The target is the C-terminal helicase domain of the movement and silencing protein TGBp1 from Potato virus X. Its site combines helices with neighboring strands and loops, and the binder is an antibody Fv.

Target sequence: ETSFRVPRKVADLIAGCGFDFETNSQEEGHLEITGIFKGPLLGKVIAIDEESETTLSRHGVEFVKPCQVTGLELKVVTIVSAAPIEEIGQSTAFYNAITRSKGLTYVRAGT

Starting Fv: VH: QVQLQESGPGLVKPSETLSLTCTVSGFSVSDHNLHWVRQAPGKGLEWLGVIYRNGRINYNTPFTSRLTISVDTSKNQFSLKLSSVTAADTAVYYCARSRLIALDHWGQGTLVTVSS VL: EIVLTQSPDFQSVTPKEKVTITCRASQSAEYFNHWYQQKPDQSPKLLIKHNSQRASGIPSRFSGSGSGTDFTLTINSLEAEDAATYYCQQFSYNQWTFGQGTKLEIK

Here is the predicted structure of the unmutated complex.
Amino acid sequence: ETSFRVPRKVADLIAGCGFDFETNSQEEGHLEITGIFKGPLLGKVIAIDEESETTLSRHGVEFVKPCQVTGLELKVVTIVSAAPIEEIGQSTAFYNAITRSKGLTYVRAGT
Amino acid sequence: QVQLQESGPGLVKPSETLSLTCTVSGFSVSDHNLHWVRQAPGKGLEWLGVIYRNGRINYNTPFTSRLTISVDTSKNQFSLKLSSVTAADTAVYYCARSRLIALDHWGQGTLVTVSS
Amino acid sequence: EIVLTQSPDFQSVTPKEKVTITCRASQSAEYFNHWYQQKPDQSPKLLIKHNSQRASGIPSRFSGSGSGTDFTLTINSLEAEDAATYYCQQFSYNQWTFGQGTKLEIK
Repeated sequence: ETSFRVPRKVADLIAGCGFDFETNSQEEGHLEITGIFKGPLLGKVIAIDEESETTLSRHGVEFVKPCQVTGLELKVVTIVSAAPIEEIGQSTAFYNAITRSKGLTYVRAGT
Repeated sequence: QVQLQESGPGLVKPSETLSLTCTVSGFSVSDHNLHWVRQAPGKGLEWLGVIYRNGRINYNTPFTSRLTISVDTSKNQFSLKLSSVTAADTAVYYCARSRLIALDHWGQGTLVTVSS
Repeated sequence: EIVLTQSPDFQSVTPKEKVTITCRASQSAEYFNHWYQQKPDQSPKLLIKHNSQRASGIPSRFSGSGSGTDFTLTINSLEAEDAATYYCQQFSYNQWTFGQGTKLEIK
């Protein structure tokens, strides 16, 4: 799929994950990847596994699932997972969540 | 057990094409990102390029006109061709793999000397 | 393109001492910082991934830390076998970039 909105930094990451995705966007964007709760949860918070849903709920953090943002364009998105980044980079849920970004993208994952 | 091993000629004449093959075992070339990295004698590591598991290729910018990386899944191998070589291309060449970004396994390296 | 600058370039060290190597990125890291160890006449070996996670089989005397533009590799009680060149590495703009290396020798 080719996008005109997904920032270059996000497109570069998901190419490294092995997904077939291109962008014609000239926007570099912002991408920050760190551990769960090792940085702020900004913008639309998307939980991509049950463990992260449980964790966010216990901390009173509002979140959505990837299916709830299908087709949307989001200025600021935070992807949350309990799994290591190498594992979530293989998942369709991660792909669907991160490709909603058109600006600032944050990933909070296990280490 | 994961292993990568480089093979190819150790001596290449200037202006010719340097050609190397990496044979892997313990994993499939289609399941990981596959890299070439080189190191000139006494110098640091220089990343050359990657072929992603989805088949997409990306090269280090100064090499885009001279470098070709390819994969042969039936032989579980991937290859490097660097055209129009000069003495500056003399280096130890490594193949390596990554699940995503970190280069978690490396070959032993092979020295290629560019000399008349 | 991102530039990774390591400090020091070279250090002669005494066994049992604490050694600190730094890696400074020309811009904030997009992804985790990684460290590799290369002993003389050997290929590089992944030492630390994801800023601070030791690779399999790496002794606990090695630790990594840092965020943003500044990253540190620490060897808490140097062993003679730790004489090697150490490289930091990051991913930015779909490029793998290495620092210039830090060589440690035993006094």

The site includes helical residues from Arg8 to Cys17 and from Ile85 to Gln90, the stretch from Gly18 to Glu22, strand residues Leu31 and Ile33, and loop residues Glu28 and Thr111. Binder residues are marked HC (heavy chain) or LC (light chain), and unmarked residues belong to the target. Numbering is sequential along each chain. All structures and binding changes are computed from predicted interfaces, not measured.

## Mutant 1

The interface after LC Lys49His and LC Tyr93Gln is predicted to be less stable. The first change lies in the framework and the second in CDR-L3. Neither parent nor mutant can be placed reliably on the target, so contacts cannot explain the result. The starting Fv remains the parent.

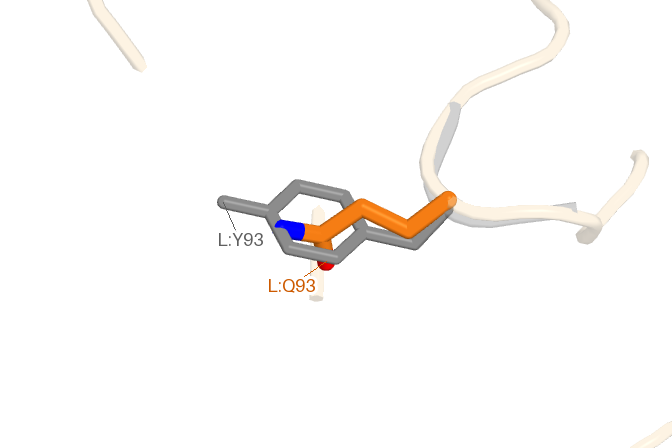
LC Tyr93Gln, with the parent overlaid on the mutant pose; close-ups show old side chains in gray, new ones in orange and target residues in blue, though none is near enough to draw here. Only one of the repeated predictions is pictured each time, with dashes for its possible hydrogen bonds; the text follows the consensus of the predictions, so the two can differ.

## Mutant 2

LC Tyr93Arg alone has an unfavorable computed effect on binding. It replaces an aromatic ring in CDR-L3 with a flexible, positive side chain. The binding geometry remains too uncertain to interpret, and the change is dropped.

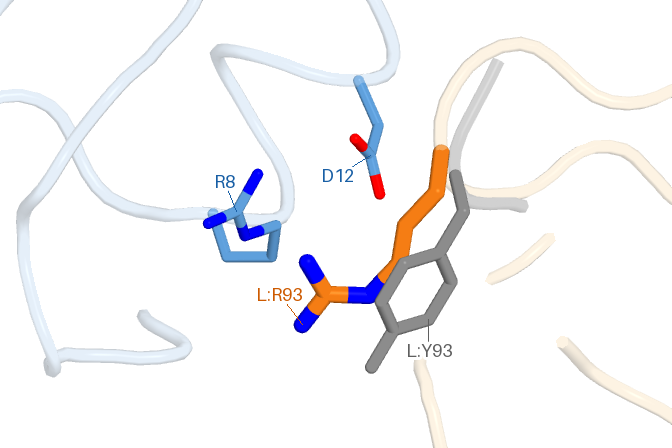
LC Tyr93Arg near target Arg8 and Asp12, with the parent overlaid on the mutant pose.

## Mutant 3

The expected effect of HC Asn54Ser, HC Leu100Val and LC Ser92Asn is stronger binding. The Fv now adopts a well-defined pose, in which HC Val100 of CDR-H3 sits against Cys17, Ile85 and Glu86, and HC Ser54 of CDR-H2 rests on Asp20. LC Asn92 in CDR-L3 makes no lasting contact. The shorter valine may fit between the helices better than leucine, but its contribution is not isolated. This mutant becomes the parent.

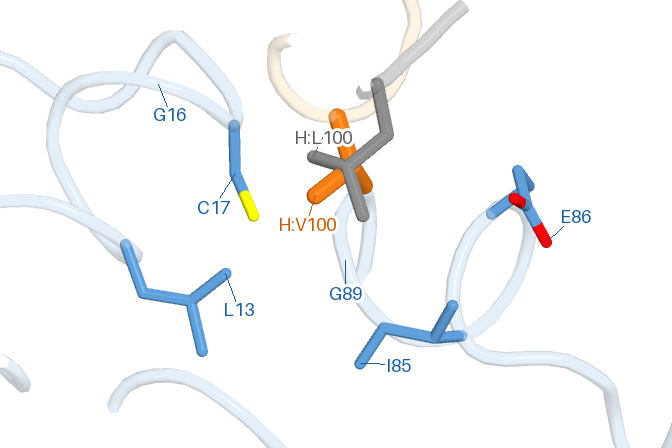
HC Leu100Val among target Leu13, Gly16, Cys17, Ile85, Glu86 and Gly89.

## Mutant 4

With HC Ile101Val, LC Tyr31Asn and LC Phe32His, the modelled interface is less stable. In CDR-L1, LC Phe32 lies against Leu31 and Ile33, whereas histidine meets Leu13 and Ile33. The other two positions only graze the target, before and after. Nearby, LC Glu30 trades its packing and salt bridge with Lys9 for a backbone hydrogen bond. The lost charge pair, or a more polar ring on a hydrophobic patch, may be responsible. The parent is retained.

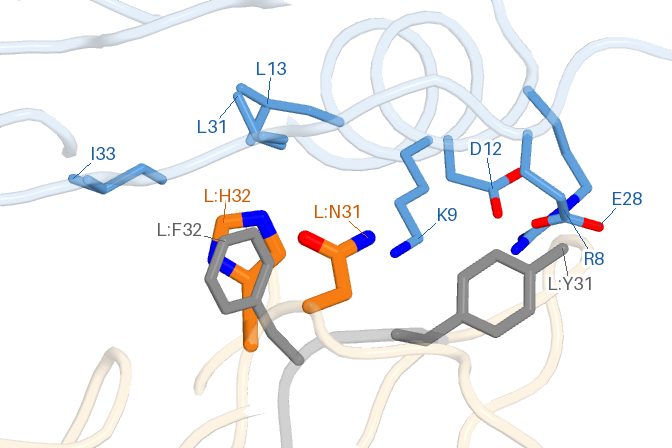
LC Phe32His and LC Tyr31Asn with target residues including Lys9, Leu13, Leu31 and Ile33.

## Mutant 5

HC Ile101Gly with LC Tyr93Asn is predicted to be highly unfavorable for binding. In the parent, LC Tyr93 packs against Arg8 and hydrogen-bonds to it, while HC Ile101 brushes Leu13 and Gly16. The mutant has no dependable pose. Losing the ring or loosening CDR-H3 with glycine could each contribute, and neither change is kept.

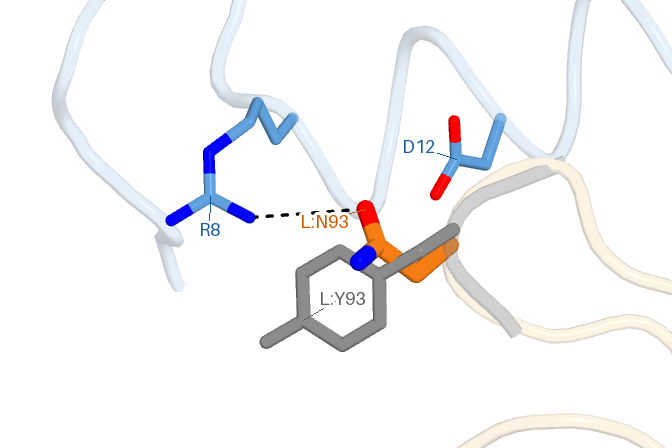
LC Tyr93Asn near target Arg8 and Asp12, with the parent overlaid on the mutant pose.

## Mutant 6

The expected effect of LC Phe32Ile is slightly stronger binding. Isoleucine keeps the hydrophobic contact with Ile33 but loses Leu31, and LC Glu30 no longer lies against Lys9. These losses do not explain the small gain, although the result suggests that a ring is not essential here. The change is carried forward.

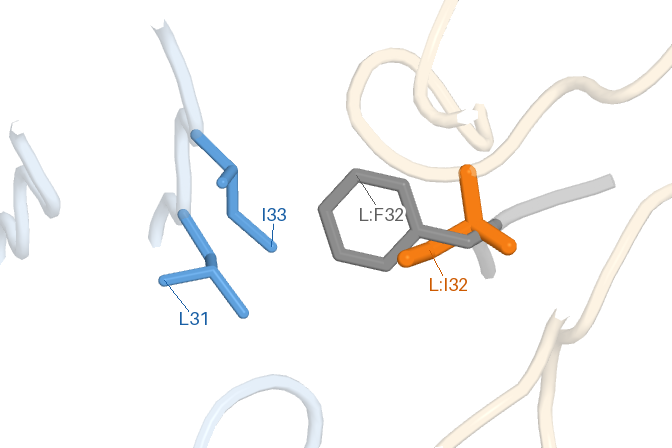
LC Phe32Ile beside target Leu31 and Ile33.

## Mutant 7

After HC Leu103Phe and LC Tyr93Arg, the predicted interface is more stable. HC position 103 in CDR-H3 has no persistent target contact with either side chain. LC Arg93 gives up the tyrosine's packing on Arg8 and backbone hydrogen bond to Asp12, and puts a like charge near Arg8.

The gains appear elsewhere: HC His32 hydrogen-bonds to Gln90 and HC Arg56 to the Phe19 backbone. Meanwhile, HC Tyr52 shifts from Ala15 and Gly16 to Gly18, and HC Ser54 leaves Asp20. The benefit may therefore be indirect. LC Tyr93Arg fares worse in mutant 2, so the accompanying change or the different parent probably matters. Both changes enter the parent.

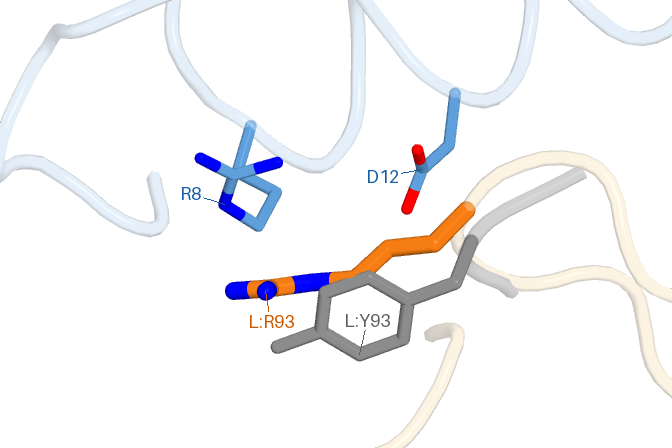
LC Tyr93Arg beside target Arg8 and Asp12, with the parent superimposed on the mutant pose.

## Mutant 8

HC Val100Gly has a strongly unfavorable computed effect on binding. Valine fits against Cys17, Ile85 and Glu86, whereas glycine only skims Gly16, Cys17 and Glu86. Contacts also rearrange in both chains, with HC Arg56 losing its packing on Asp20. As a single change, this suggests that the valine side chain fills important space between the helices, and perhaps also steadies CDR-H3. Valine stays.

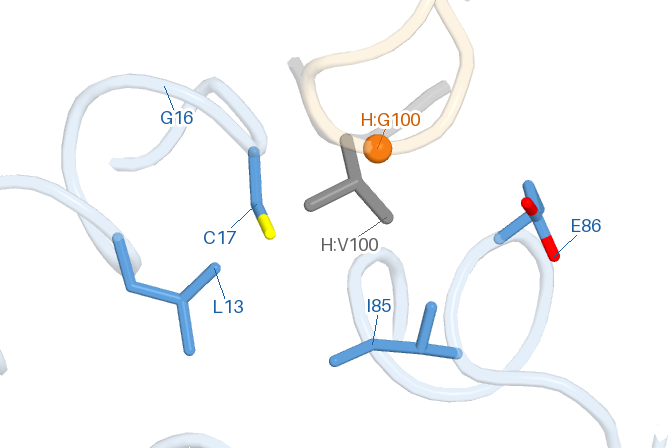
HC Val100Gly among target Leu13, Gly16, Cys17, Ile85 and Glu86.

## Mutant 9

LC Ile32Phe together with LC Asn94Arg is expected to strengthen binding. In CDR-L3, LC Asn94 hardly reaches Ala15. Arginine lies along Asp12 and Ala15, forms salt bridges with Asp12 and Glu22, and hydrogen-bonds to the backbones of Ala11 and Phe21. The restored LC Phe32 keeps Ile33 but not Leu31, and among other shifts HC Arg56 gains a salt bridge with Glu22.

A long cation with several hydrogen-bond donors suits this acidic patch. It is the likelier source of the gain, though it is not tested alone. This mutant becomes the parent.

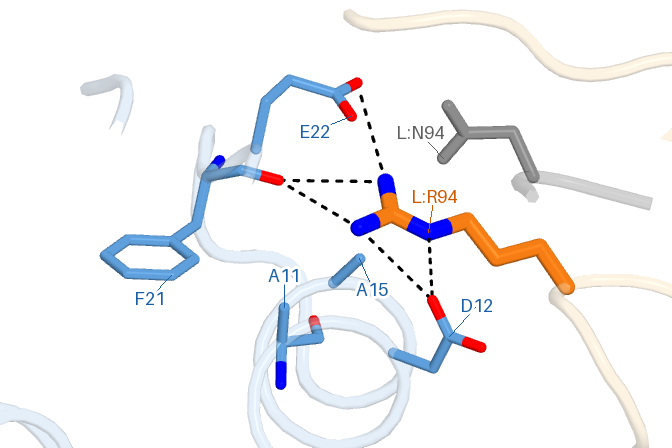
LC Asn94Arg with target Ala11, Asp12, Ala15, Phe21 and Glu22.

## Mutant 10

The modelled interface after HC Asn33Asp, HC Val100Ile and LC Arg93Asn is much less stable. In the parent, HC Asn33 of CDR-H1 hydrogen-bonds to the Gly16 backbone, HC Val100 contacts Cys17 and Glu86, and LC Arg93 now forms a salt bridge with Glu28. The mutant cannot be positioned with confidence. Aspartate lacks asparagine's donor group, isoleucine may crowd the helices, and asparagine cannot form a salt bridge, but these possible causes are not separable. The parent stands.

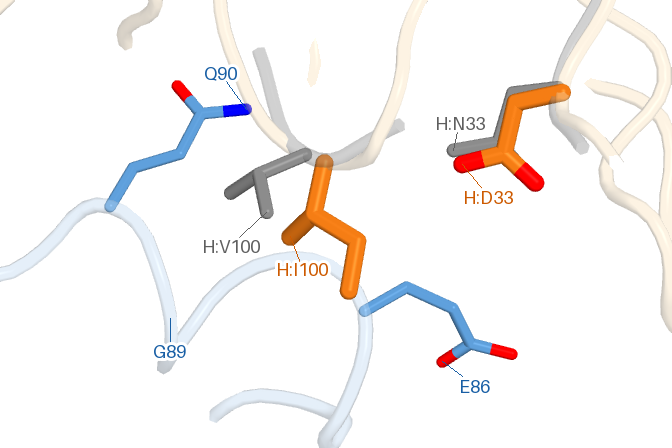
HC Val100Ile and HC Asn33Asp with target Glu86, Gly89 and Gln90, the parent overlaid on the mutant pose.

## Mutant 11

The predicted effect of HC Tyr52Trp with HC Arg53Ser is very unfavorable for binding. In the parent's CDR-H2, HC Tyr52 covers Ala15, Gly16 and Gly18, while HC Arg53 rests on Gly18 and hydrogen-bonds to Gln90 and the Cys17 backbone. No reliable pose emerges for the mutant. Tryptophan may be too bulky for this close approach, and serine too short to span both partners. Both changes are dropped.

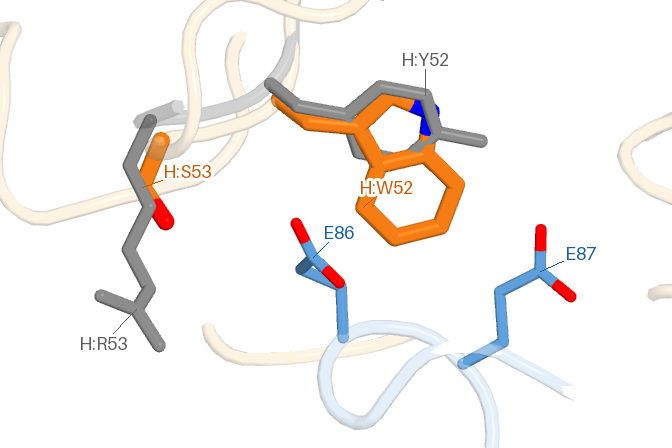
HC Tyr52Trp and HC Arg53Ser with target Glu86 and Glu87, the parent overlaid on the mutant pose.

## Mutant 12

With LC Glu30Ser, LC Phe91Tyr and LC Arg93Asn, binding is expected to become much weaker. LC Glu30 pairs with Arg8 and LC Arg93 with Glu28, and both salt bridges disappear. LC Tyr91 adds hydrogen bonds to the backbones of Asp12 and Gly16, but these apparently do not compensate. The charge pairs may be worth keeping even though both binder residues also sit near like charges. The parent is unchanged.

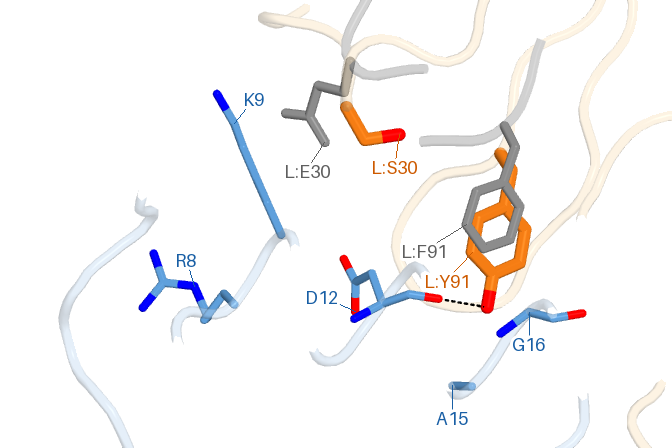
LC Phe91Tyr and LC Glu30Ser with target Arg8, Lys9, Asp12, Ala15 and Gly16.

## Mutant 13

After LC Arg54Leu and LC Arg93Asn, the computed interface is less stable. LC position 54 in CDR-L2 does not steadily engage the target in either form. LC Asn93 loses the Glu28 salt bridge and Arg8 packing, merely grazing Asp12, and LC Arg94 loses its bond to Ala11. This points to LC position 93, although an indirect effect from CDR-L2 remains possible. Neither change is kept.

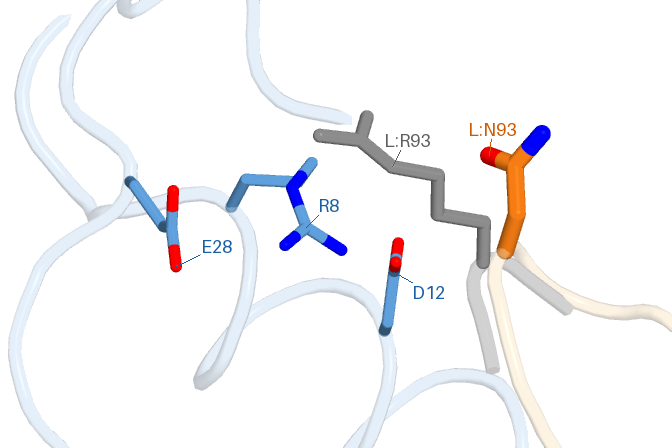
LC Arg93Asn near target Arg8, Asp12 and Glu28.

## Mutant 14

The expected effect of HC Val100Gly with LC Gln53Glu is weaker binding. Glycine again gives up packing against Cys17 and Glu86. In CDR-L2, LC Gln53 lightly touches Thr111, whereas glutamate brings a negative charge near Glu86. Two heavy-chain hydrogen bonds to Gln90 also vanish. Lost contacts and repulsion plausibly outweigh new packing by LC Phe32 and LC Phe91, and the parent is retained.

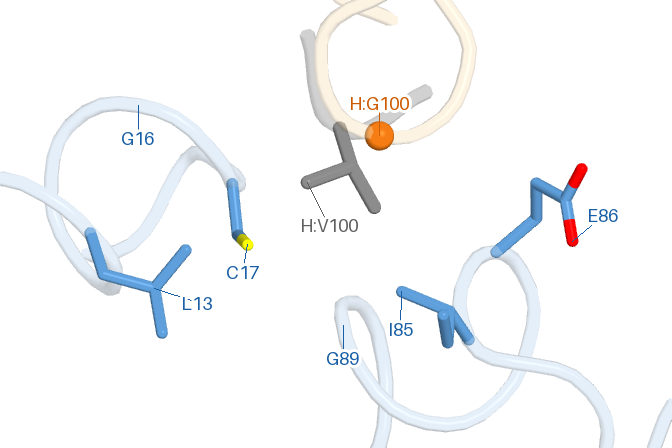
HC Val100Gly with target Leu13, Gly16, Cys17, Ile85, Glu86 and Gly89.

## Final design and target preferences

Mutant 9 ranks highest, with a confidently modelled interface and predicted binding far better than that of the starting Fv. It carries HC Asn54Ser, HC Leu100Val, HC Leu103Phe, LC Ser92Asn, LC Tyr93Arg and LC Asn94Arg.

Final Fv: VH: QVQLQESGPGLVKPSETLSLTCTVSGFSVSDHNLHWVRQAPGKGLEWLGVIYRSGRINYNTPFTSRLTISVDTSKNQFSLKLSSVTAADTAVYYCARSRVIAFDHWGQGTLVTVSS VL: EIVLTQSPDFQSVTPKEKVTITCRASQSAEYFNHWYQQKPDQSPKLLIKHNSQRASGIPSRFSGSGSGTDFTLTINSLEAEDAATYYCQQFNRRQWTFGQGTKLEIK

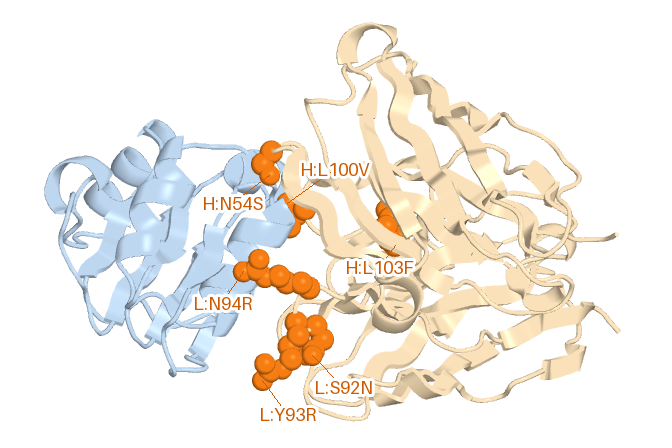
The whole final complex, with the target in pale blue, the binder in pale orange and side chains that differ from the start as orange spheres.

The predictions favor a compact hydrophobic side chain, valine, at HC position 100 against Cys17 and Glu86, with positive residues meeting the surrounding acids. LC Arg94 pairs with Asp12 and Glu22, LC Arg93 with Glu28, HC Arg56 with Asp20 and Glu22, and LC Lys49 with Glu86. LC Glu30 supplies the opposite charge for Arg8. The stretch from Ala15 to Gly18 suits the ring of HC Tyr52 and hydrogen bonds from HC Asn33 and HC Arg53, while Ile33 accepts either phenylalanine or isoleucine at LC position 32.

The predictions most clearly disfavor glycine at HC position 100. On the less direct evidence of combined changes, they also argue against polar replacements for the CDR-L1 rings, asparagine at LC position 93, added negative charge near Gly16 or Glu86, and disturbing the HC Tyr52 and HC Arg53 pair.